The target is the bacterial citrate lyase acyl carrier protein.

Target sequence: MELKVAAVAGTTDKNDIFISIEPSSQGIEISLKSKVMEQFGDNIRETIENTLKDMGISSAKIEAEDNGAVEVVIMSRVQTAVMRSAQSTKYIWK

Starting antibody Fv, numbered sequentially along each chain: VH: QVQLVESGGGVAQPGRSLRLSCAASGFTFSVNVMHWVRQAPGKGLEWVAGIRGNTRKQYYTDSVKGRFTISRDNSRSTLYLDINSLRAEDTAVYYCARLLLVDDDDGGLLWGLGTLVTVSS VL: DIQVTQSPSSLSAFVGDRVTITCRASQGIYNVYNWYQQKPGRAPKLLISSVSSFQRGVPSRFTASGSGTHFTLTISSLQPEDFATYYCQQLVDIRYGAFGGGTKVDIK

The predicted pose of the binder on its target:
Amino acid sequence: MELKVAAVAGTTDKNDIFISIEPSSQGIEISLKSKVMEQFGDNIRETIENTLKDMGISSAKIEAEDNGAVEVVIMSRVQTAVMRSAQSTKYIWK
Amino acid sequence: QVQLVESGGGVAQPGRSLRLSCAASGFTFSVNVMHWVRQAPGKGLEWVAGIRGNTRKQYYTDSVKGRFTISRDNSRSTLYLDINSLRAEDTAVYYCARLLLVDDDDGGLLWGLGTLVTVSS
Amino acid sequence: DIQVTQSPSSLSAFVGDRVTITCRASQGIYNVYNWYQQKPGRAPKLLISSVSSFQRGVPSRFTASGSGTHFTLTISSLQPEDFATYYCQQLVDIRYGAFGGGTKVDIK
């Protein structure tokens, strides 16, 4: 899968995460803000990275603003942002 | 349309091994997190194992670690569960399940039909 | 380890009754709760997810509420097709999809 344009997903609301993604040639770069940074910052980064890799994305620039999202919400927002950035309708959300 | 069809269940003796398969269709299998969930006769649901998409990172419930192996063949859209050293308490219906993300019920599971494993001496 | 306790384990009710099923989780920070319906001989079916803002295909008589460690499913007017076993699931980490023990809803 190839990213084509910048895209966003999610919100800055309580228990959500706001994801901004754009194409990059320099690997996966994640800039994270989180209300739980000290406790869960590494886990949030790992979840974002693993979700990108699960979708076959090896390079992207991610900006994330977390307000207490659980792992499956993080995965959902990252996956949506990737699909919007790739402008793809052929993956699987039926 | 979206389908998960399990197979490979049956009657087995304690200490033996068994491979369960789940044939997936109607969605892009390789990007989806997949799970096995089991249900002993007359009992509740127990999550057994999960596996990520292309990275194939595996997760297990404590009671099956070291005996069960979850795996996937993304080119054939197939999920596996290898059950080694079968025990009587492994008797259950085993469900293949897809983690739903985006556009449908985020964080929920879409379940297959189930396959029965009976361990009896 | 996250543990979920579901009550009651069974109940009998008449068509038209209001029923309430409760789940309590051992930990409540940043929780997602799902509710599944299972009819005999069939696989579970997702009924309600607390993450989704939309509940497609779910009759309006089903409502879910709660926060922290306490969550409820309410059926405001029980119908013949609602006689089933109901499970809650707390989903904090996809590795630990803890299910409640189930509530069997029988016709009286």

All structures and effects of substitutions here are inferred from computational predictions, not measured.

## Round 1

Problem: Should heavy F27Y and L101W go into affinity maturation?

Solution: No; they are predicted to undermine binding, so the starting design remains the incumbent. Heavy Phe27 rests against target Ile92, and heavy Leu101 against target Met75 and Ser76. The variant cannot be placed reliably on the target, so crowding by the larger side chains is only a guess.

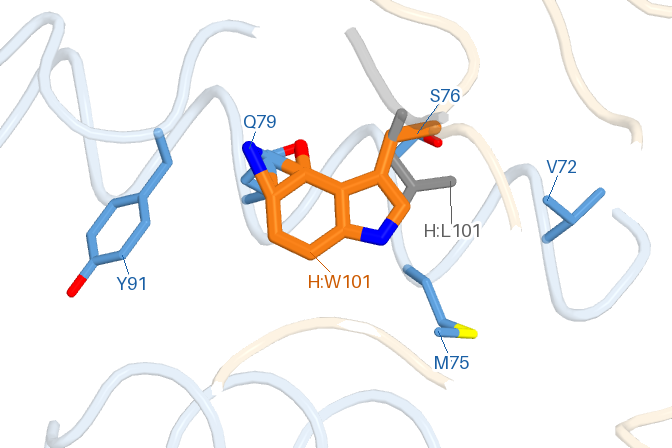
Heavy L101W near target Met75, Ser76 and Gln79, with the old side chain gray, the new one orange and target residues blue. Here and below, any dashes link polar atoms that lie close in one sampled model; the text follows the consensus of the predictions, so the two can differ.

## Round 2

Problem: Are heavy T55K and light Y30K expected to increase affinity for the target?

Solution: No; a decrease is expected. Heavy Thr55 hydrogen-bonds to target Asp54 and lies against target Lys53, while light Tyr30 only grazes the target. No dependable pose emerges, but a lysine at heavy 55 may sacrifice threonine's short-range hydrogen bond and bring like charges together.

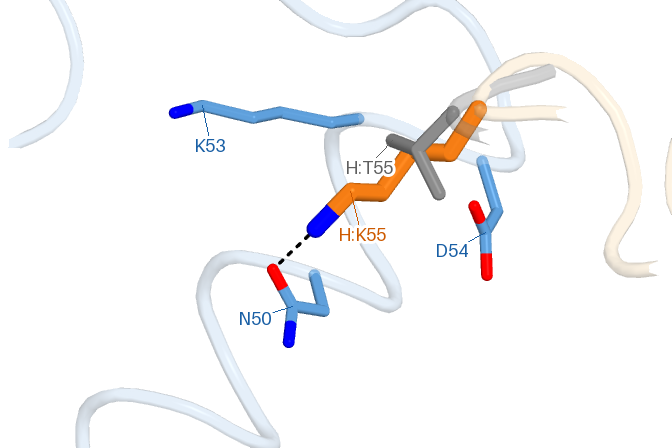
Heavy T55K beside target Asn50, Lys53 and Asp54.

## Round 3

Problem: Which direction does affinity move with heavy K57R and L101M?

Solution: Downward, by prediction. Heavy Lys57 has no lasting contact, so suspicion falls on replacing heavy Leu101, whose branched side chain meets target Met75 and Ser76. The variant's placement is too uncertain to confirm this.

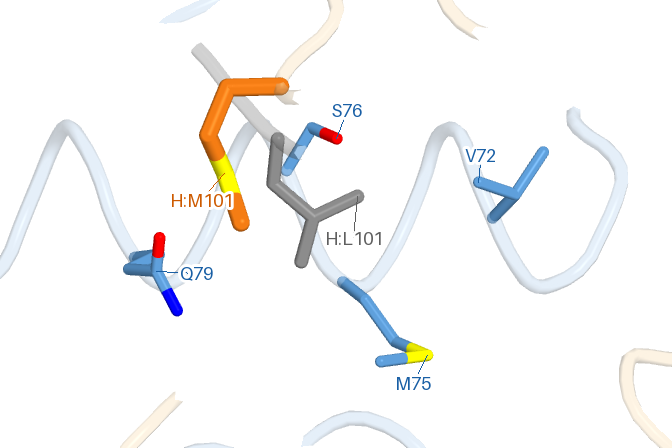
Heavy L101M beside target Val72, Met75, Ser76 and Gln79.

## Round 4

Problem: Should heavy D104Y and D106S go into affinity maturation?

Solution: Optional; predicted binding seems unaffected, and the incumbent stays. Heavy Asp104 brushes target Lys94, whereas tyrosine finds no regular partner. Serine at heavy 106 keeps aspartate's hydrogen bond to target Ser76 but loses its salt bridge to Arg77. That bridge may be dispensable, or offset by a new contact between heavy Val31 and target Asp54.

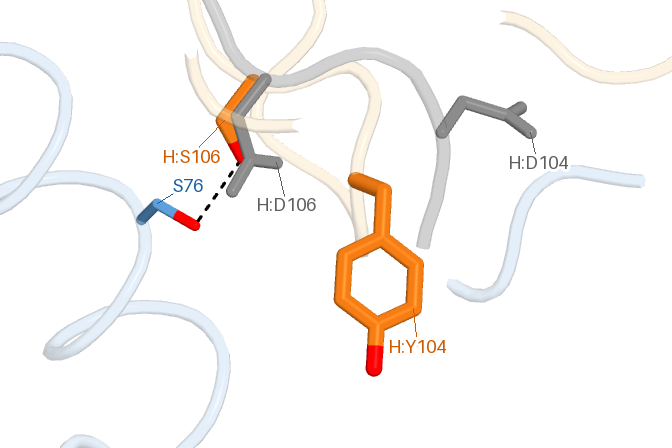
Heavy D104Y and D106S near target Ser76, with the old binder overlaid on the new pose.

## Round 5

Problem: Are heavy V31F and light D93N expected to increase affinity?

Solution: Yes, an increase is expected, and both enter the incumbent. Heavy Val31 contacts target Met55 and Tyr91; phenylalanine lies against Met1 and Met55, flexible, nonpolar partners well suited to a ring. Light Asp93 sits near the similarly charged target Glu71, whereas neutral asparagine packs against it. Better packing, reduced repulsion or both could explain the gain.

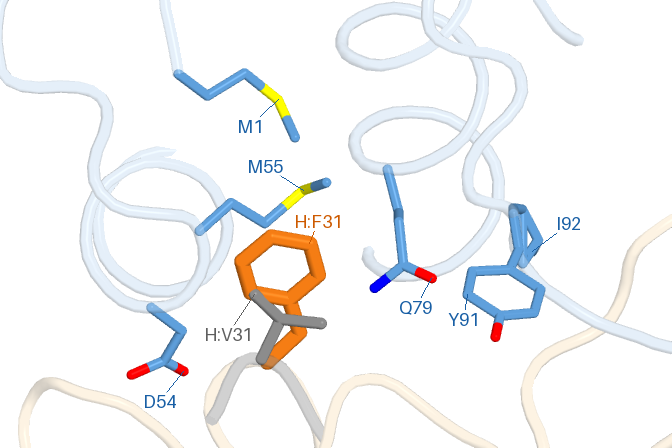
Heavy V31F among target residues including Met1, Met55 and Tyr91.

## Round 6

Problem: Which direction does affinity move with heavy N32S and light V92Y?

Solution: Upward, by prediction, and both are kept. Heavy 32 makes no consistent contact before or after. Light Val92 skims target Val70 and Glu71, and tyrosine skims Asn43 and Glu71. Light Val51 gains packing against target Val72, but these small changes do not clearly explain the improvement.

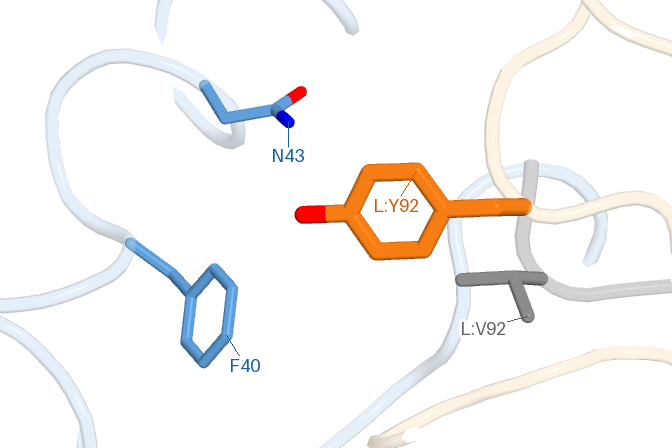
Light V92Y near target Phe40 and Asn43.

## Round 7

Problem: Should heavy V102W and light I94N go into affinity maturation?

Solution: No; they seem to weaken modelled binding. Heavy Val102 contacts target Val73, while tryptophan instead meets Arg77 and hydrogen-bonds through its backbone to Ser76. Light 94 goes from no stable contact to faint ones with target Glu71 and Met75. Heavy Asp103 loses its hydrogen bond to target Ser76, suggesting that the bulky ring disturbs its loop.

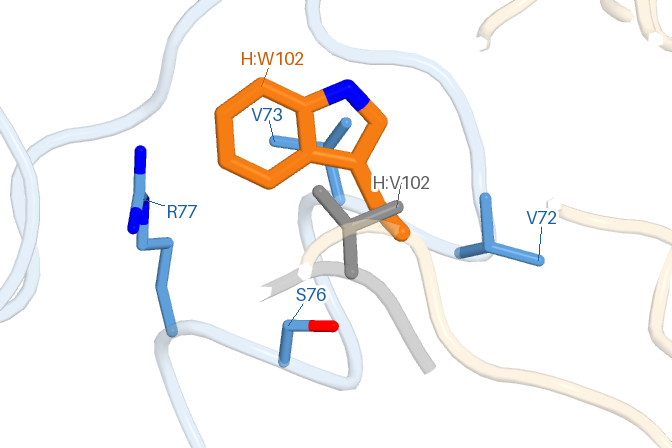
Heavy V102W beside target Val73, Ser76 and Arg77.

## Round 8

Problem: Are heavy T55Q and light Y30V expected to increase affinity?

Solution: No; a large decrease is expected. Glutamine at heavy 55 gives up threonine's packing and hydrogen bonds at target Lys53 and Asp54, although heavy Arg56 now reaches that lysine. Light 30 remains marginal, near target Val70. Together with round 2, this suggests that compact threonine fits where longer side chains do not, though both rounds also alter light 30.

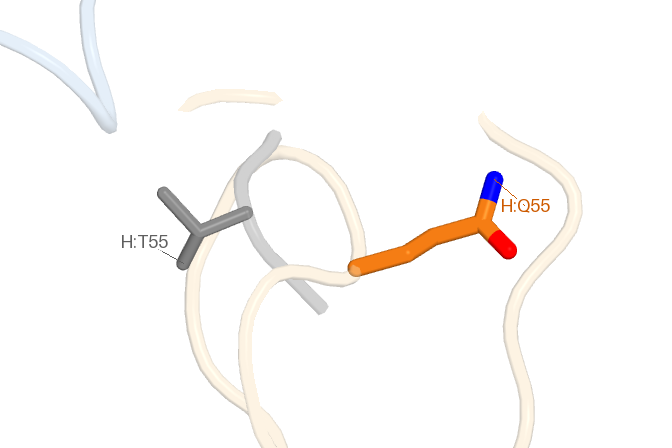
Heavy T55Q, with the old binder overlaid on the new pose and no target residue close enough to draw.

## Round 9

Problem: Which direction does affinity move with heavy R52K and D103L?

Solution: Sharply downward, by prediction. Heavy Arg52 contacts target Asn50 and forms a salt bridge with Asp54; heavy Asp103 hydrogen-bonds to target Ser76. Lysine lacks arginine's broad hydrogen-bonding group, and leucine's side chain cannot hydrogen-bond at all. Either could matter, but there is no trustworthy pose to inspect.

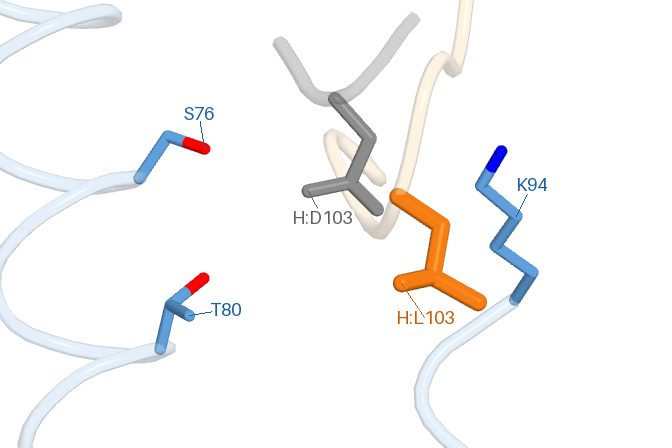
Heavy D103L near target Ser76, Thr80 and Lys94, with the variant overlaid on the earlier pose.

## Round 10

Problem: Should heavy L99I and light Y30F go into affinity maturation?

Solution: No; they are predicted to undermine binding. Phenylalanine at light 30 turns tyrosine's glancing contacts into packing against target Val36, Phe40, Gly68 and Val70. However, heavy Leu99 sits against target Val72 and Met75, while isoleucine hardly reaches Val72, and light Val51 loses that valine too. The losses on this helix may outweigh the added packing.

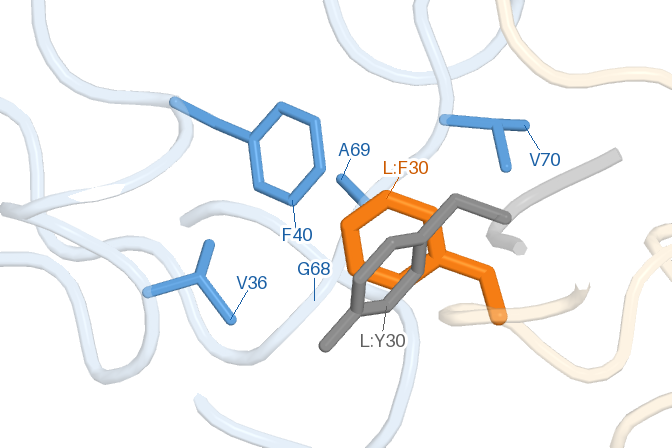
Light Y30F beside target Val36, Phe40, Gly68 and Val70.

## Round 11

Problem: Are heavy G107I and light N31G expected to increase affinity?

Solution: Yes, an increase is expected, and both join the incumbent. Heavy Gly107 has no persistent contact, whereas isoleucine covers target Val72, Val73 and Ser76. Light 31 stays on the fringe of target Val70. Nearby contacts shift: heavy Leu99 loosens from target Val72, and heavy Asp103 trades target Ser76 for Thr80 and a salt bridge with Arg84. Burying the two target valines plausibly helps, though neither substitution is tested alone.

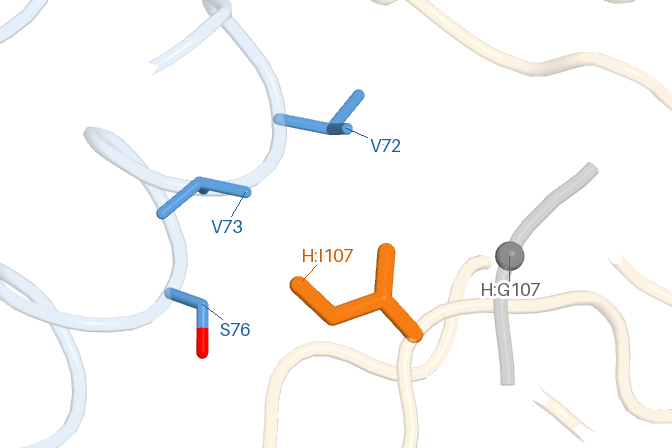
Heavy G107I beside target Val72, Val73 and Ser76.

## Round 12

Problem: Which direction does affinity move with heavy F31V and V102R?

Solution: Downward in the model. Restoring valine at heavy 31 keeps the contact with target Met55 but loses Met1. Arginine at heavy 102 retains target Lys94 and adds Trp93. The decline fits a useful role for the phenylalanine ring, although arginine may carry its own cost.

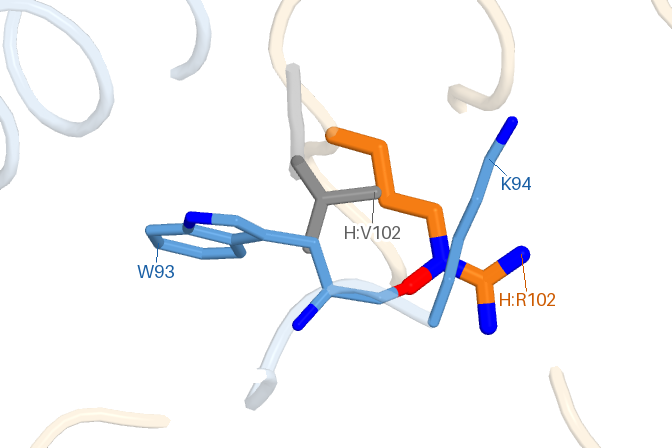
Heavy V102R beside target Trp93 and Lys94.

## Round 13

Problem: Should light V32S and Y92D go into affinity maturation?

Solution: No; predicted binding weakens. In the incumbent, light Tyr92 now lies against target Val70 and makes backbone-to-backbone hydrogen bonds with Glu71 and Val72. Aspartate loses these and puts a probably repulsive charge near target Glu71. Light 32 remains peripheral, while heavy Asp103 loses target Thr80 and Arg84, and heavy Ile107 loses target Ser76.

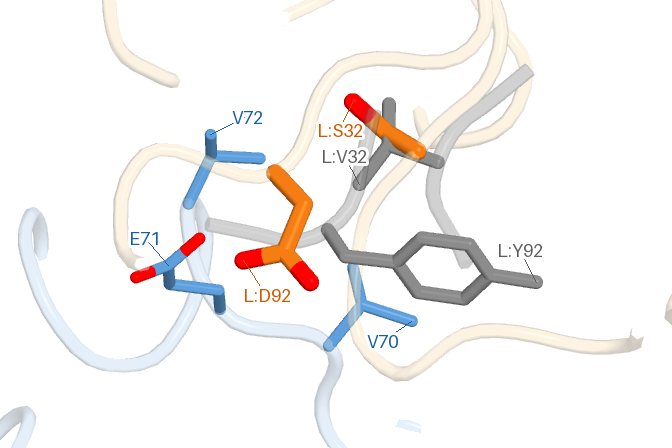
Light Y92D and V32S near target Val70, Glu71 and Val72, with the old binder overlaid on the new pose.

## Round 14

Problem: Are heavy R52N and I107V expected to increase affinity?

Solution: No; a large decrease is expected. Heavy Arg52 now forms salt bridges with target Asp54 and Glu71, whereas short, neutral asparagine scarcely reaches Asp54. Valine at heavy 107 keeps target Val72 but drops Val73 and Ser76. Lost charge pairing and reduced nonpolar coverage may both contribute.

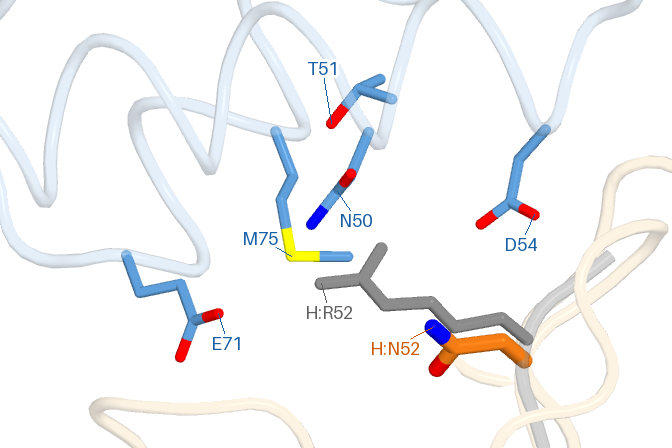
Heavy R52N near target Asn50, Asp54 and Glu71.

## Round 15

Problem: Which direction does affinity move with light V32W and L91A?

Solution: Downward, by prediction. Light Leu91 presses against target Val72, a contact that alanine loses. Tryptophan at light 32, like the valine it replaces, only brushes that residue. Extra bulk nearby apparently cannot replace a well-placed leucine.

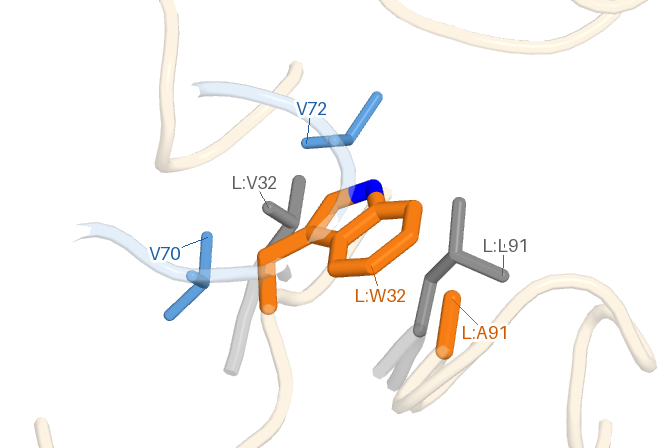
Light V32W and L91A near target Val70 and Val72, with the old binder overlaid on the new pose.

## Round 16

Problem: Should heavy D104P and light Y30N go into affinity maturation?

Solution: Yes; they are predicted to boost binding, and both are kept. Light Tyr30 by now rests against target Asn15; asparagine preserves that contact and adds a hydrogen bond, as suits a polar partner. Heavy 104 has no regular contact either way, so any benefit from proline is probably indirect, perhaps through loop stiffening. Heavy Phe31 also gains contact with target Trp93.

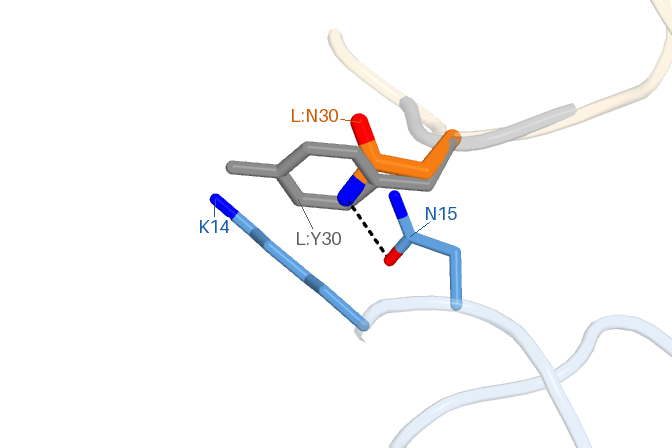
Light Y30N beside target Lys14 and Asn15.

## Round 17

Problem: Are heavy V33I and L99F expected to increase affinity?

Solution: No; a large decrease is expected. Faint contacts become closer packing, heavy Ile33 against target Met75 and heavy Phe99 against target Val72 and Met75. Yet polar links disappear: heavy Arg98 to the target Lys94 backbone, heavy Asp103 to target Arg77, and light Asn30 to target Asn15. Added bulk may push the surrounding interface out of alignment.

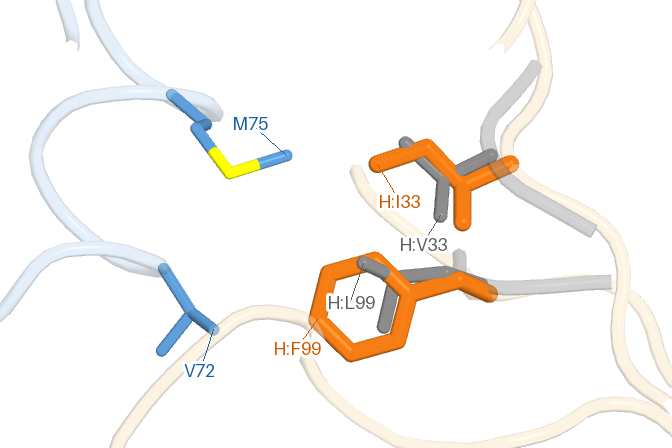
Heavy L99F and V33I beside target Val72 and Met75.

## Round 18

Problem: Which direction does affinity move with heavy T28Y and light V32A?

Solution: Nowhere much; predicted affinity stays put, as does the incumbent. Heavy Thr28 hydrogen-bonds to the target Ile92 backbone. Tyrosine instead contacts target Met83, Lys90 and Tyr91, hydrogen-bonding to Ser88 and the Lys90 backbone. Meanwhile, light 32 loses its faint contacts, heavy Phe31 loses target Tyr91 and Trp93, and light Asn30 loses its hydrogen bond. Gains and losses appear to cancel.

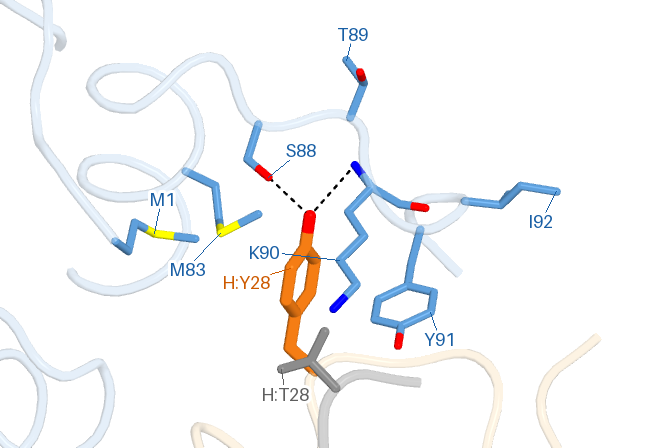
Heavy T28Y near target Met83, Ser88, Lys90, Tyr91 and Ile92.

## What the predictions favor

The best design is the incumbent from round 16, predicted to bind far better than the start. It carries heavy V31F, N32S, D104P and G107I, and light Y30N, N31G, V92Y and D93N.

Final sequence: VH: QVQLVESGGGVAQPGRSLRLSCAASGFTFSFSVMHWVRQAPGKGLEWVAGIRGNTRKQYYTDSVKGRFTISRDNSRSTLYLDINSLRAEDTAVYYCARLLLVDPDDIGLLWGLGTLVTVSS VL: DIQVTQSPSSLSAFVGDRVTITCRASQGINGVYNWYQQKPGRAPKLLISSVSSFQRGVPSRFTASGSGTHFTLTISSLQPEDFATYYCQQLYNIRYGAFGGGTKVDIK

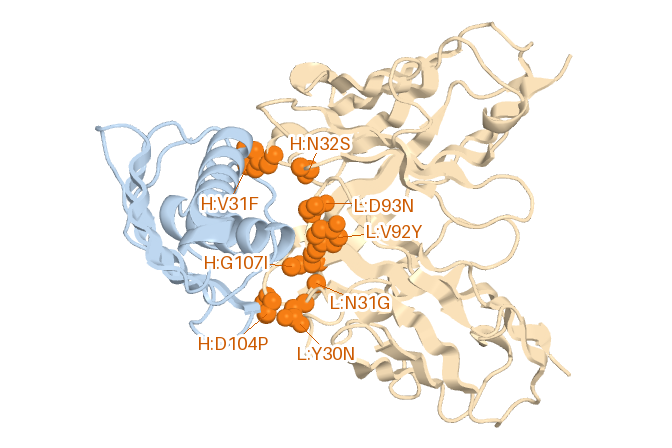
The final complex, with the target pale blue, the binder pale orange and side chains that differ from the start as orange spheres.

Because substitutions come in pairs, individual preferences are inferences. The predictions favor branched, nonpolar side chains over the target helix spanning Val72 to Ser76, supplied by heavy Leu101, heavy Ile107 and light Leu91. They favor aromatic rings at heavy 31, beside target Met1 and Met55, and at light 92, beside target Val70.

Around this packing, they favor heavy Arg52 bridging target Asp54 and Glu71, compact heavy Thr55 hydrogen-bonding to target Asp54, and acidic heavy Asp103 facing target Arg77. Neutral amides suit light 30, beside target Asn15, and light 93, beside target Glu71.

They disfavor negative charge at light 92 or 93, longer side chains at heavy 55, and shorter ones at heavy 52, heavy 107 or light 91. Extra bulk at heavy 33, 99, 101 or 102 also accompanies weaker predicted binding, and new packing tends not to pay when existing polar contacts are lost without replacement.